Researcher: The target is a bacterial Cro/C1-type HTH DNA-binding domain-containing protein: MMSEKIRLVLAKKDKSKAWLADQLGWSTSNLYNKFKRDNFSEKELVEIAKVLDCKFEANFVLNDSGEKF

The starting antibody Fv, numbered sequentially along each chain, is: VH: QVQLVQSGAEVKKPGASVKVSCKASGYTFTKYGISWVRQAPGQGLEWMGWISALLDRANYAQKLQGRVTMTTDTSTSTAYMELRSLRSDDTAVYYCARLEFPGGTGWALWGRGTLVTVSS VL: DIQMTQSPSSVSASVGDRVTITCRASQGIRNVLAWYQQKPGKAPKLLIYAASSLQSGVPSRFSGSGSGTDFTLTISSLQPEDFATYYCQQLWDYPTTFGGGTKVEIK

Predicted complex (target, then binder):
Amino acid sequence: MMSEKIRLVLAKKDKSKAWLADQLGWSTSNLYNKFKRDNFSEKELVEIAKVLDCKFEANFVLNDSGEKF
Amino acid sequence: QVQLVQSGAEVKKPGASVKVSCKASGYTFTKYGISWVRQAPGQGLEWMGWISALLDRANYAQKLQGRVTMTTDTSTSTAYMELRSLRSDDTAVYYCARLEFPGGTGWALWGRGTLVTVSS
Amino acid sequence: DIQMTQSPSSVSASVGDRVTITCRASQGIRNVLAWYQQKPGKAPKLLIYAASSLQSGVPSRFSGSGSGTDFTLTISSLQPEDFATYYCQQLWDYPTTFGGGTKVEIK
């Protein structure tokens, strides 16, 4: 799910996964495994967003009240 | 013009420390990481580590862990590499390098190098 | 660590010759490999990234190929300014590592 969104941003910016890994200070192999497993943590997504010059936002919205966290 | 300008050559005695600077110009310093590479005379290239002011993080080659510290000063757009407890086999040319945007994988922007000579 | 083995360690060739340099990784690195040229007293210059992509400003006589463990840099028609040492670098896994170099000498 996040892997697909990240792939779309990389394609839009004409960048490879290897480029992204280098900018993150990750091994390219580690990034490829993260894409395969689609298991990016919030900390990782925040850093990815910085490198891609994007905003990352996530919320819990309570069904009962609509209150956001 | 996009460039990395390194500090001048240094001569050190064994046991001393050296701090090499790498000043970036012509691009937004905080948007890119800087790698450090050294080359002993007549030898190949050895990666030392990487630092990002954007991510406020550095990664070091395991062989140098405990002896190397990499820092940045964003107000001067300068990266620093400090190598402590110098030995004669630390004699090398020290380079800083950056991945060129919108590039690929590989380091397209390099400093000219800083010769550090460690001799008694 | 991934070891990068370059061959030959040196080659002597004439202007106009086709020169081929190989680099072998001790394990698979996909296409995450760069080639550099280094002249005496100068910093390395990026020639090829992603195994086969030509860096901007690099003459088209340089080309790269390969994937997995075996990679090749080719100079289709050697020029006098191509006297240099050439290095491959894998960026697949940490620590990133370089080949031992290939010195190209022009007769």
């Amino acid at each position: 799910m996040m892997s697909e969104k990240i792939r779309l941003v990389l394609a839009k910016k004409d960048k490879s996964k290897a480029w992204l890994a280098d900018q993150l200070g990750w091994s390219t192999s580690n990034l490829y495994n993260k894409f395969k497993r689609d298991n990016f943590s919030e900390k990782e997504l925040v850093e990815i967003a910085k490198v891609l010059d994007c905003k990352f936002e996530a919320n819990f919205v309570l069904n009962d009240s609509g209150e956001k966290f | 013009q996009v460039q990395l300008v390194q500090s001048g050559a240094e001569v050190k005695k064994p046991g001393a420390s050296v701090k090499v600077s790498c000043k970036a110009s012509g691009y937004t310093f905080t948007k890119y990481g800087i790698s450090w590479v050294r080359q002993a005379p007549g030898q190949g290239l050895e990666w030392m580590g990487w630092i990002s002011a954007l991510l406020d993080r550095a990664n070091y080659a395991q062989k140098l862990q405990g002896r190397v510290t990499m820092t940045t000063d964003t107000s001067t757009s300068t990266a620093y590499m400090e190598l402590r407890s110098l030995r004669s086999d630390d004699t090398a040319v020290y380079y800083c390098a950056r991945l060129e945007f919108p590039g690929g994988t590989g380091w397209a922007l390099w400093g000219r190098g800083t010769l550090v000579t460690v001799s008694s | 660590d991934i070891q990068m083995t370059q061959s030959p360690s040196s080659v002597s060739a004439s202007v106009g010759d086709r020169v081929t340099i190989t680099c072998r990784a001790s394990q698979g690195i996909r296409n995450v490999l760069a080639w550099y040229q280094q002249k005496p007293g100068k910093a390395p210059k990026l020639l090829i990234y992603a195994a086969s992509s030509l860096q901007s400003g690099v003459p088209s006589r340089f080309s790269g190929s390969g994937s997995g463990t075996d990679f090749t840099l080719t100079i289709s028609s050697l020029q006098p300014e191509d006297f240099a040492t050439y290095y491959c670098q894998q960026l697949w896994d940490y620590p990133t590592t370089f080949g031992g170099g290939t010195k190209v000498e022009i007769k």

Modeller: Every structure and outcome here is a computed prediction, with no experimental measurement behind it.

Researcher: The first step is heavy F101→P/P102→R, in CDR-H3. True or false: predicted binding is weaker than at the start.

Modeller: False; it is predicted to be tighter, and this becomes the reference, the design that further edits build on. Heavy F101 lies against target K15 and W19, whereas the proline makes a backbone hydrogen bond to K15. Heavy 102 goes from grazing target D14 and K15 to a salt bridge with D14. The edits arrive together, so neither gets sole credit.

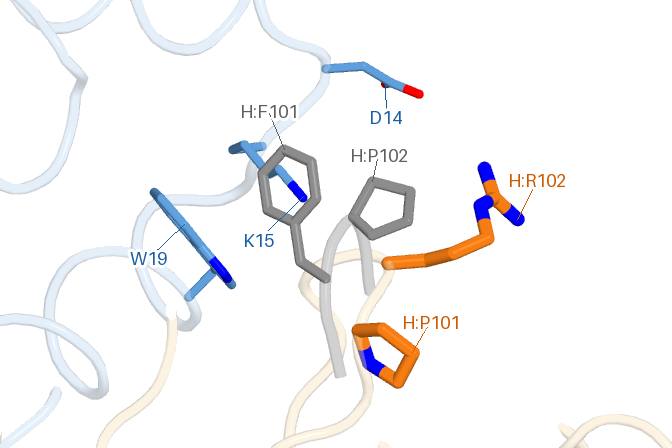
Heavy F101→P/P102→R, with old side chains gray, new ones orange, and target D14, K15 and W19 blue. Here and below, any dashes link polar atoms that lie close in one sampled model; the text counts only contacts that most of the models share.

Researcher: Does light Y94→L, in CDR-L3, leave predicted binding increased, decreased or unchanged?

Modeller: Decreased, so tyrosine stays. Its ring rests on target G25 and W26, while leucine meets S27 instead. Heavy W50 and P101 also lose hydrogen bonds, and heavy L99 leaves target W19, suggesting the ring helps seat both chains.

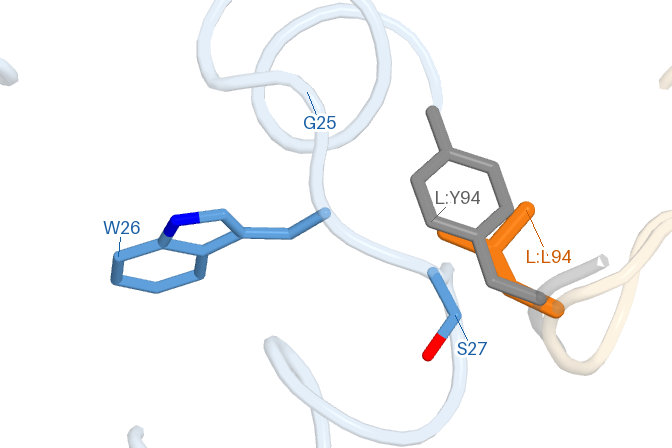
Light Y94→L beside target G25, W26 and S27.

Researcher: Would you expect heavy L55→A/light D93→N to improve, impair or maintain binding?

Modeller: Likely impair it severely, so neither is kept. In the reference, heavy L55 in CDR-H2 nestles among target L24, E47, K50 and V51, and light D93 hydrogen-bonds to target S27 and S29. The variant cannot be placed reliably. Lost hydrophobic bulk is a plausible cause, but so is the lost charge.

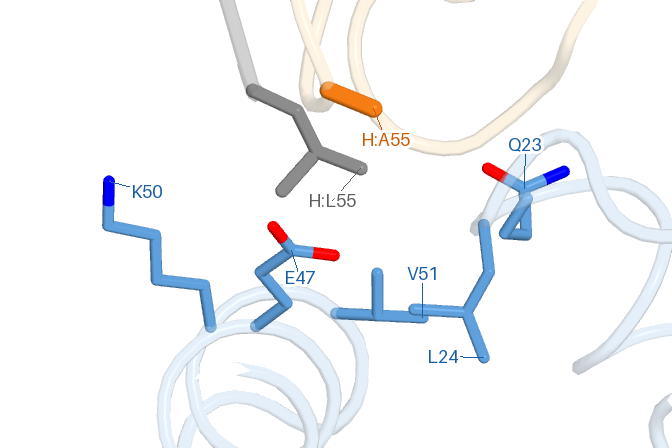
Heavy L55→A among target L24, E47, K50 and V51.

Researcher: True or false: heavy L55→D/R57→K weakens predicted binding.

Modeller: True, by a large margin, and the reference stands. Heavy R57 normally forms a salt bridge with target E47 and a hydrogen bond to the target L24 backbone. The variant has no trustworthy pose. Aspartate may put an unwelcome negative charge near E47, and lysine may not reproduce arginine's paired interactions.

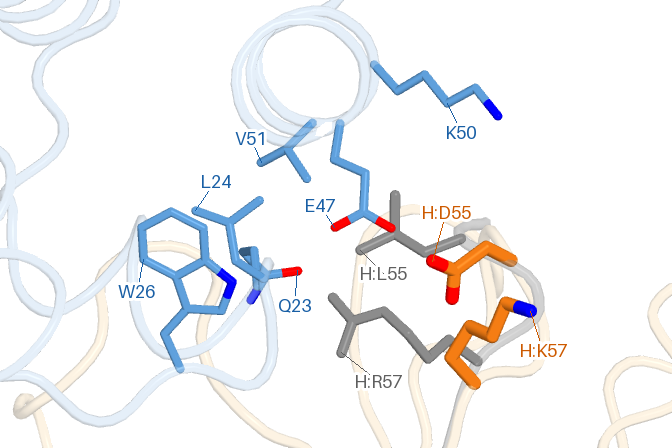
Heavy L55→D/R57→K laid onto the earlier design's pose, near target L24, E47, K50 and V51.

Researcher: How would you classify heavy L99→S, in CDR-H3?

Modeller: Predicted binding is about unchanged, and leucine stays. Packing against target W19 and D22 gives way to a hydrogen bond with D22, perhaps a fair exchange. Heavy W50 and P101 lose their hydrogen bonds here too, so those bonds alone probably don't explain the cost of light Y94→L.

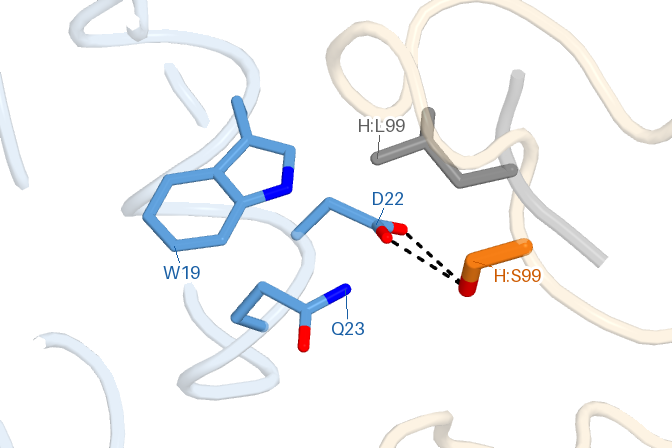
Heavy L99→S with target W19, D22 and Q23.

Researcher: What is your estimate for heavy R102→Q?

Modeller: It likely maintains binding, and the reference keeps arginine. The salt bridge to target D14 disappears, and glutamine only brushes target K15. The bridge therefore looks dispensable, hinting that the first gain comes from heavy P101 or from a reshaped loop.

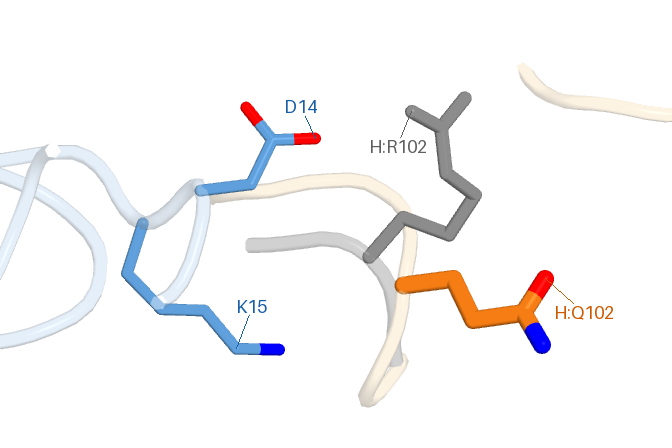
Heavy R102→Q near target D14 and K15.

Researcher: True or false: heavy G33→P, in CDR-H1, is predicted to loosen binding.

Modeller: False; modelled binding tightens, and this is the new reference. Glycine hardly reaches target Q23, whereas the proline ring packs against it. Proline also restricts the backbone, which may steady the loop.

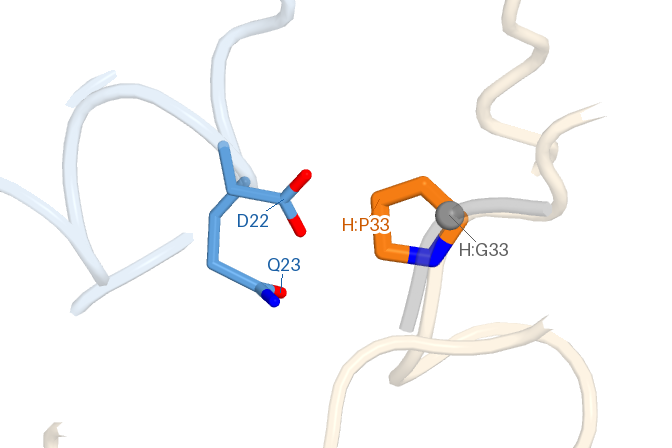
Heavy G33→P beside target D22 and Q23.

Researcher: With heavy R57→F, is predicted binding increased, decreased or unchanged?

Modeller: Greatly decreased, so arginine stays. No dependable pose emerges. A phenyl ring can supply neither the salt bridge to target E47 nor the hydrogen bond to target L24, which plausibly accounts for the loss.

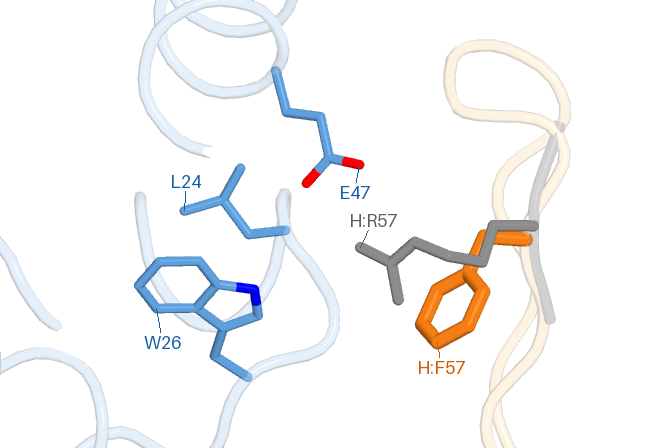
Heavy R57→F with target L24, W26 and E47.

Researcher: Should light W92→Q, in CDR-L3, improve, impair or maintain binding?

Modeller: It is expected to impair it, and is dropped. Glutamine preserves the backbone-to-backbone hydrogen bonds and packing with target T28 and S29, but loses tryptophan's contact with target Y32. The broad indole surface seems to add something beyond that backbone pairing.

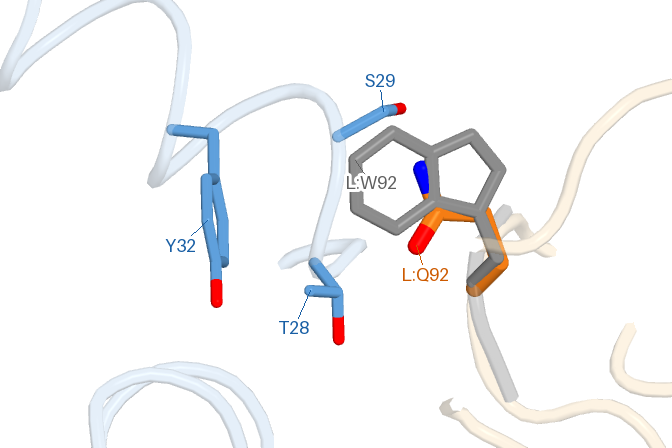
Light W92→Q alongside target T28, S29 and Y32.

Researcher: True or false: heavy L54→V, in CDR-H2, lowers predicted affinity.

Modeller: True, so leucine remains. It sits against target V51, while valine merely skims target K50. Both are hydrophobic, so the likely difference is reach, valine being a carbon shorter.

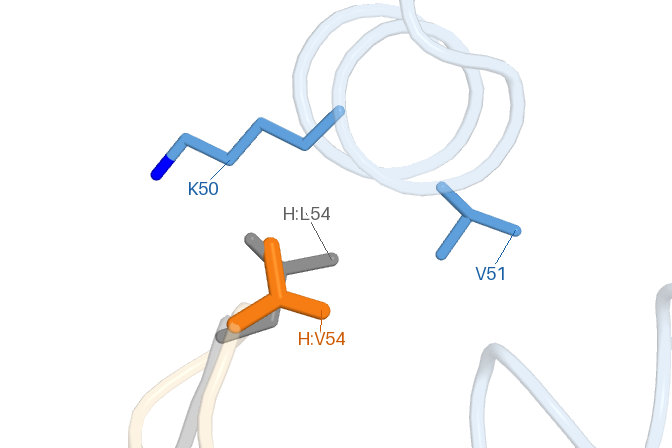
Heavy L54→V near target K50 and V51.

Researcher: Classify the effect of heavy L99→M/T105→R, both in CDR-H3.

Modeller: Computed binding decreases, and both are discarded. Methionine keeps contact with target D22 but loses W19; arginine gives up threonine's packing on target A18 and scarcely meets D22. Backbone hydrogen bonds shift too, appearing at target D22, Q23 and S29 and vanishing at K15 and S16. The cost cannot be assigned to either edit.

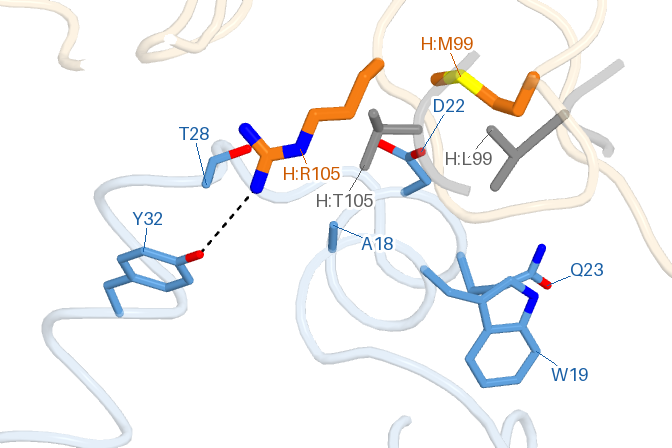
Heavy L99→M/T105→R with target A18, W19 and D22.

Researcher: What do you expect from heavy P33→I?

Modeller: Likely a large impairment, so proline stays, packed against target Q23. The isoleucine variant has no reliable placement. Since both glycine and proline do better, I infer that this site has little room for a bulky, branched side chain.

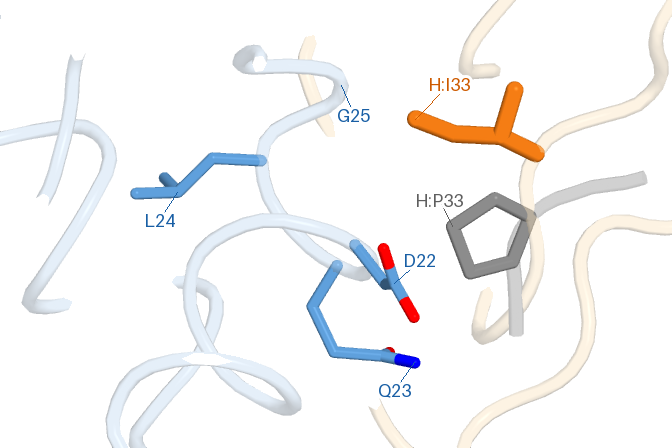
Heavy P33→I beside target D22, Q23, L24 and G25.

Researcher: True or false: heavy N59→G, in CDR-H2, weakens modelled binding.

Modeller: True, and greatly; the reference holds. Asparagine hydrogen-bonds to the backbone of target G25, while glycine makes no lasting contact. That bond may anchor the target loop, though glycine's added flexibility could also contribute to the loss.

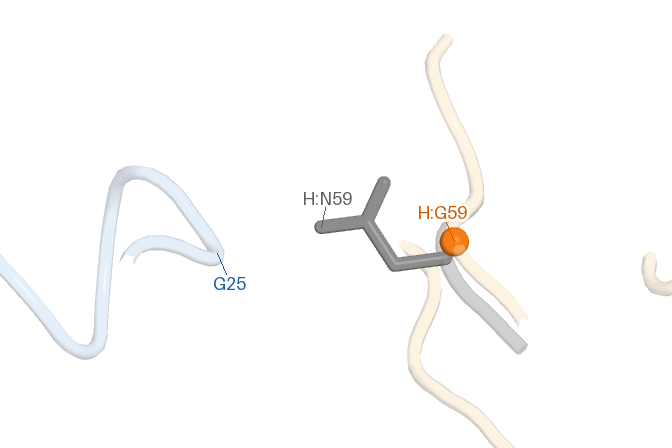
Heavy N59→G next to target G25.

Researcher: Does light W92→F increase predicted binding, decrease it or leave it unchanged?

Modeller: It decreases it, so tryptophan is retained. Phenylalanine keeps the backbone bonds to target T28 and S29 and packs on the same residues, including Y32, so the contacts don't explain this. Taken with the glutamine result, simply reaching Y32 appears insufficient.

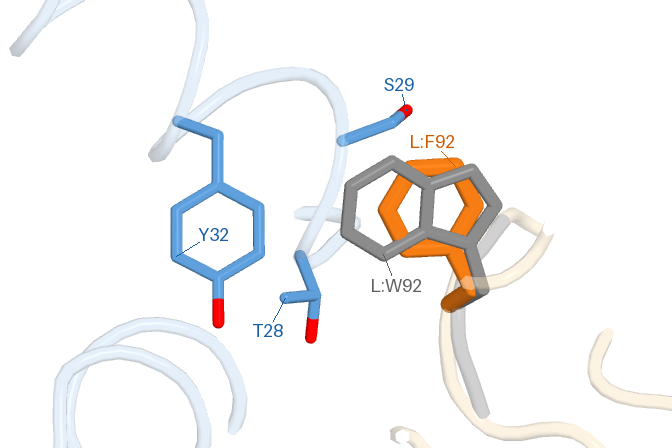
Light W92→F with target T28, S29 and Y32.

Researcher: Estimate the effect of heavy R57→Y/T105→I.

Modeller: It likely impairs binding badly, and neither edit carries forward. Tyrosine still hydrogen-bonds to the target L24 backbone but has no salt bridge to target E47. Isoleucine rests on target A18, as threonine does. The missing charge is the natural suspect, consistent with heavy R57→F, although this pair doesn't isolate it.

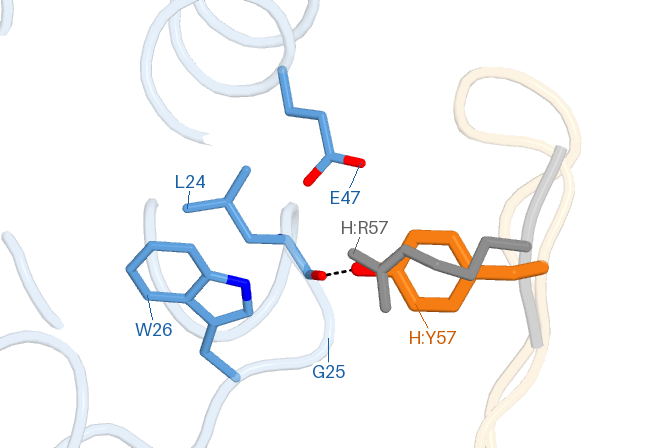
Heavy R57→Y near target L24, G25, W26 and E47.

Researcher: True or false: light V32→F, in CDR-L1, reduces predicted affinity.

Modeller: False; predicted affinity rises, making this the reference. Valine only grazes target T28, while the larger ring packs against both A18 and T28, apparently filling spare room. Heavy K31, L54 and G104 gain backbone hydrogen bonds to target Q23, K50 and D22 respectively, as heavy P101, heavy G103 and light L91 lose theirs. Some of the benefit may come from that resettling.

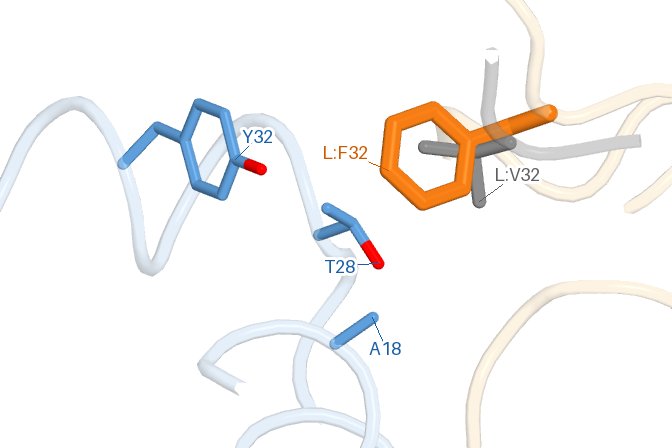
Light V32→F beside target A18, T28 and Y32.

Researcher: How does light R30→E, in the same loop, classify?

Modeller: Predicted binding is roughly unchanged, and arginine stays. It lies along target Y32, which glutamate hardly contacts. With even a charge reversal tolerated, this contact seems to contribute little.

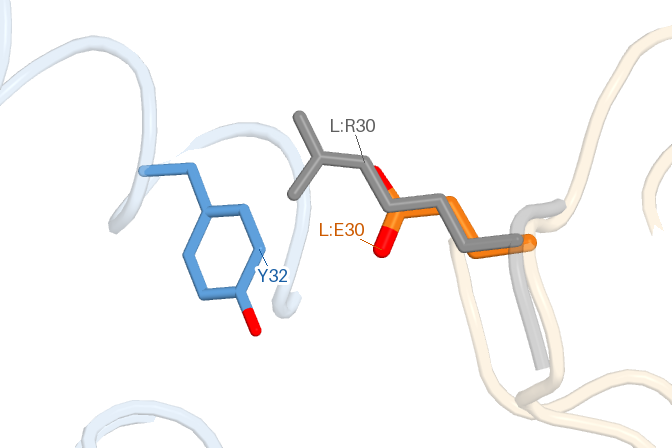
Light R30→E next to target Y32.

Researcher: Is heavy G104→L, in CDR-H3, expected to improve, impair or maintain binding?

Modeller: Likely impair, so glycine stays. Its backbone hydrogen bond to target D22 gives way to a glancing contact. Heavy P101 gains a backbone bond to target W19, but heavy L54 loses its bond and packing with target K50. A side chain here may distort the loop and shift the binder.

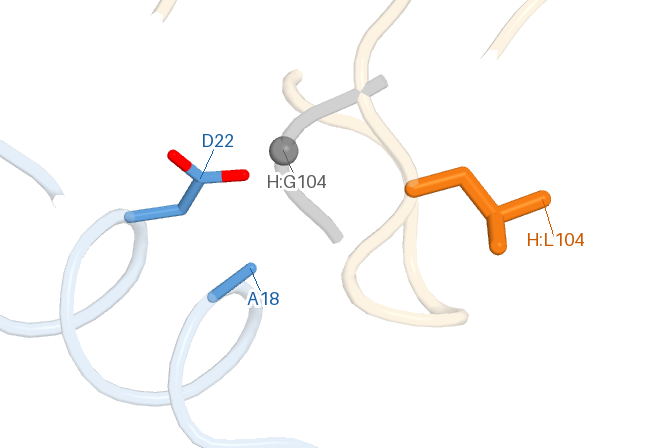
Heavy G104→L with target A18 and D22.

Researcher: Which design comes out best overall?

Modeller: The one carrying heavy G33→P/F101→P/P102→R and light V32→F. It is predicted to bind far better than the start, with moderate confidence in the modelled interface: VH: QVQLVQSGAEVKKPGASVKVSCKASGYTFTKYPISWVRQAPGQGLEWMGWISALLDRANYAQKLQGRVTMTTDTSTSTAYMELRSLRSDDTAVYYCARLEPRGGTGWALWGRGTLVTVSS VL: DIQMTQSPSSVSASVGDRVTITCRASQGIRNFLAWYQQKPGKAPKLLIYAASSLQSGVPSRFSGSGSGTDFTLTISSLQPEDFATYYCQQLWDYPTTFGGGTKVEIK

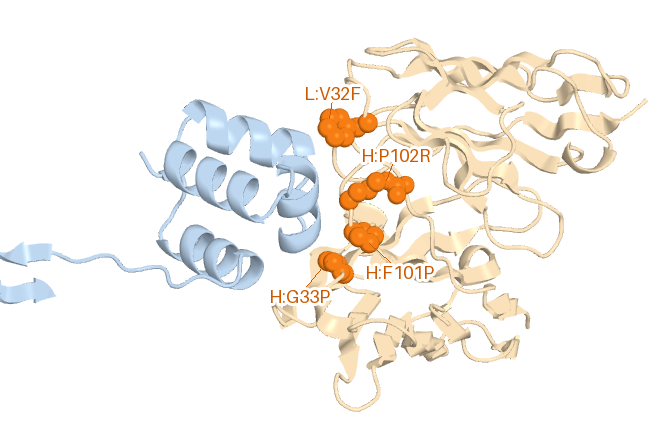
The whole final complex, target pale blue and binder pale orange, with side chains that differ from the start as orange spheres.

Researcher: What does this target want from a binder?

Modeller: The predictions favor a CDR-H2 that combines hydrophobic packing with polar anchors: leucines at heavy 54 and 55 against target K50 and V51, arginine at heavy 57 for target E47 and the L24 backbone, and asparagine at heavy 59 for the target G25 backbone. On the light chain they favor aromatics, with F32 over target A18 and T28, W92 along target T28, S29 and Y32, and Y94 by target W26. The other heavy loops do best with compact proline at 33 against target Q23, glycine at 104 for the backbone bond to target D22, and possibly proline at 101.

Heavy 99 tolerates serine, heavy 102 glutamine and light 30 glutamate, without predicted gain. The predictions argue against uncharged rings at heavy 57, trimming the CDR-H2 contact residues, shrinking the light-chain aromatics, and adding bulk at heavy 33 or 104.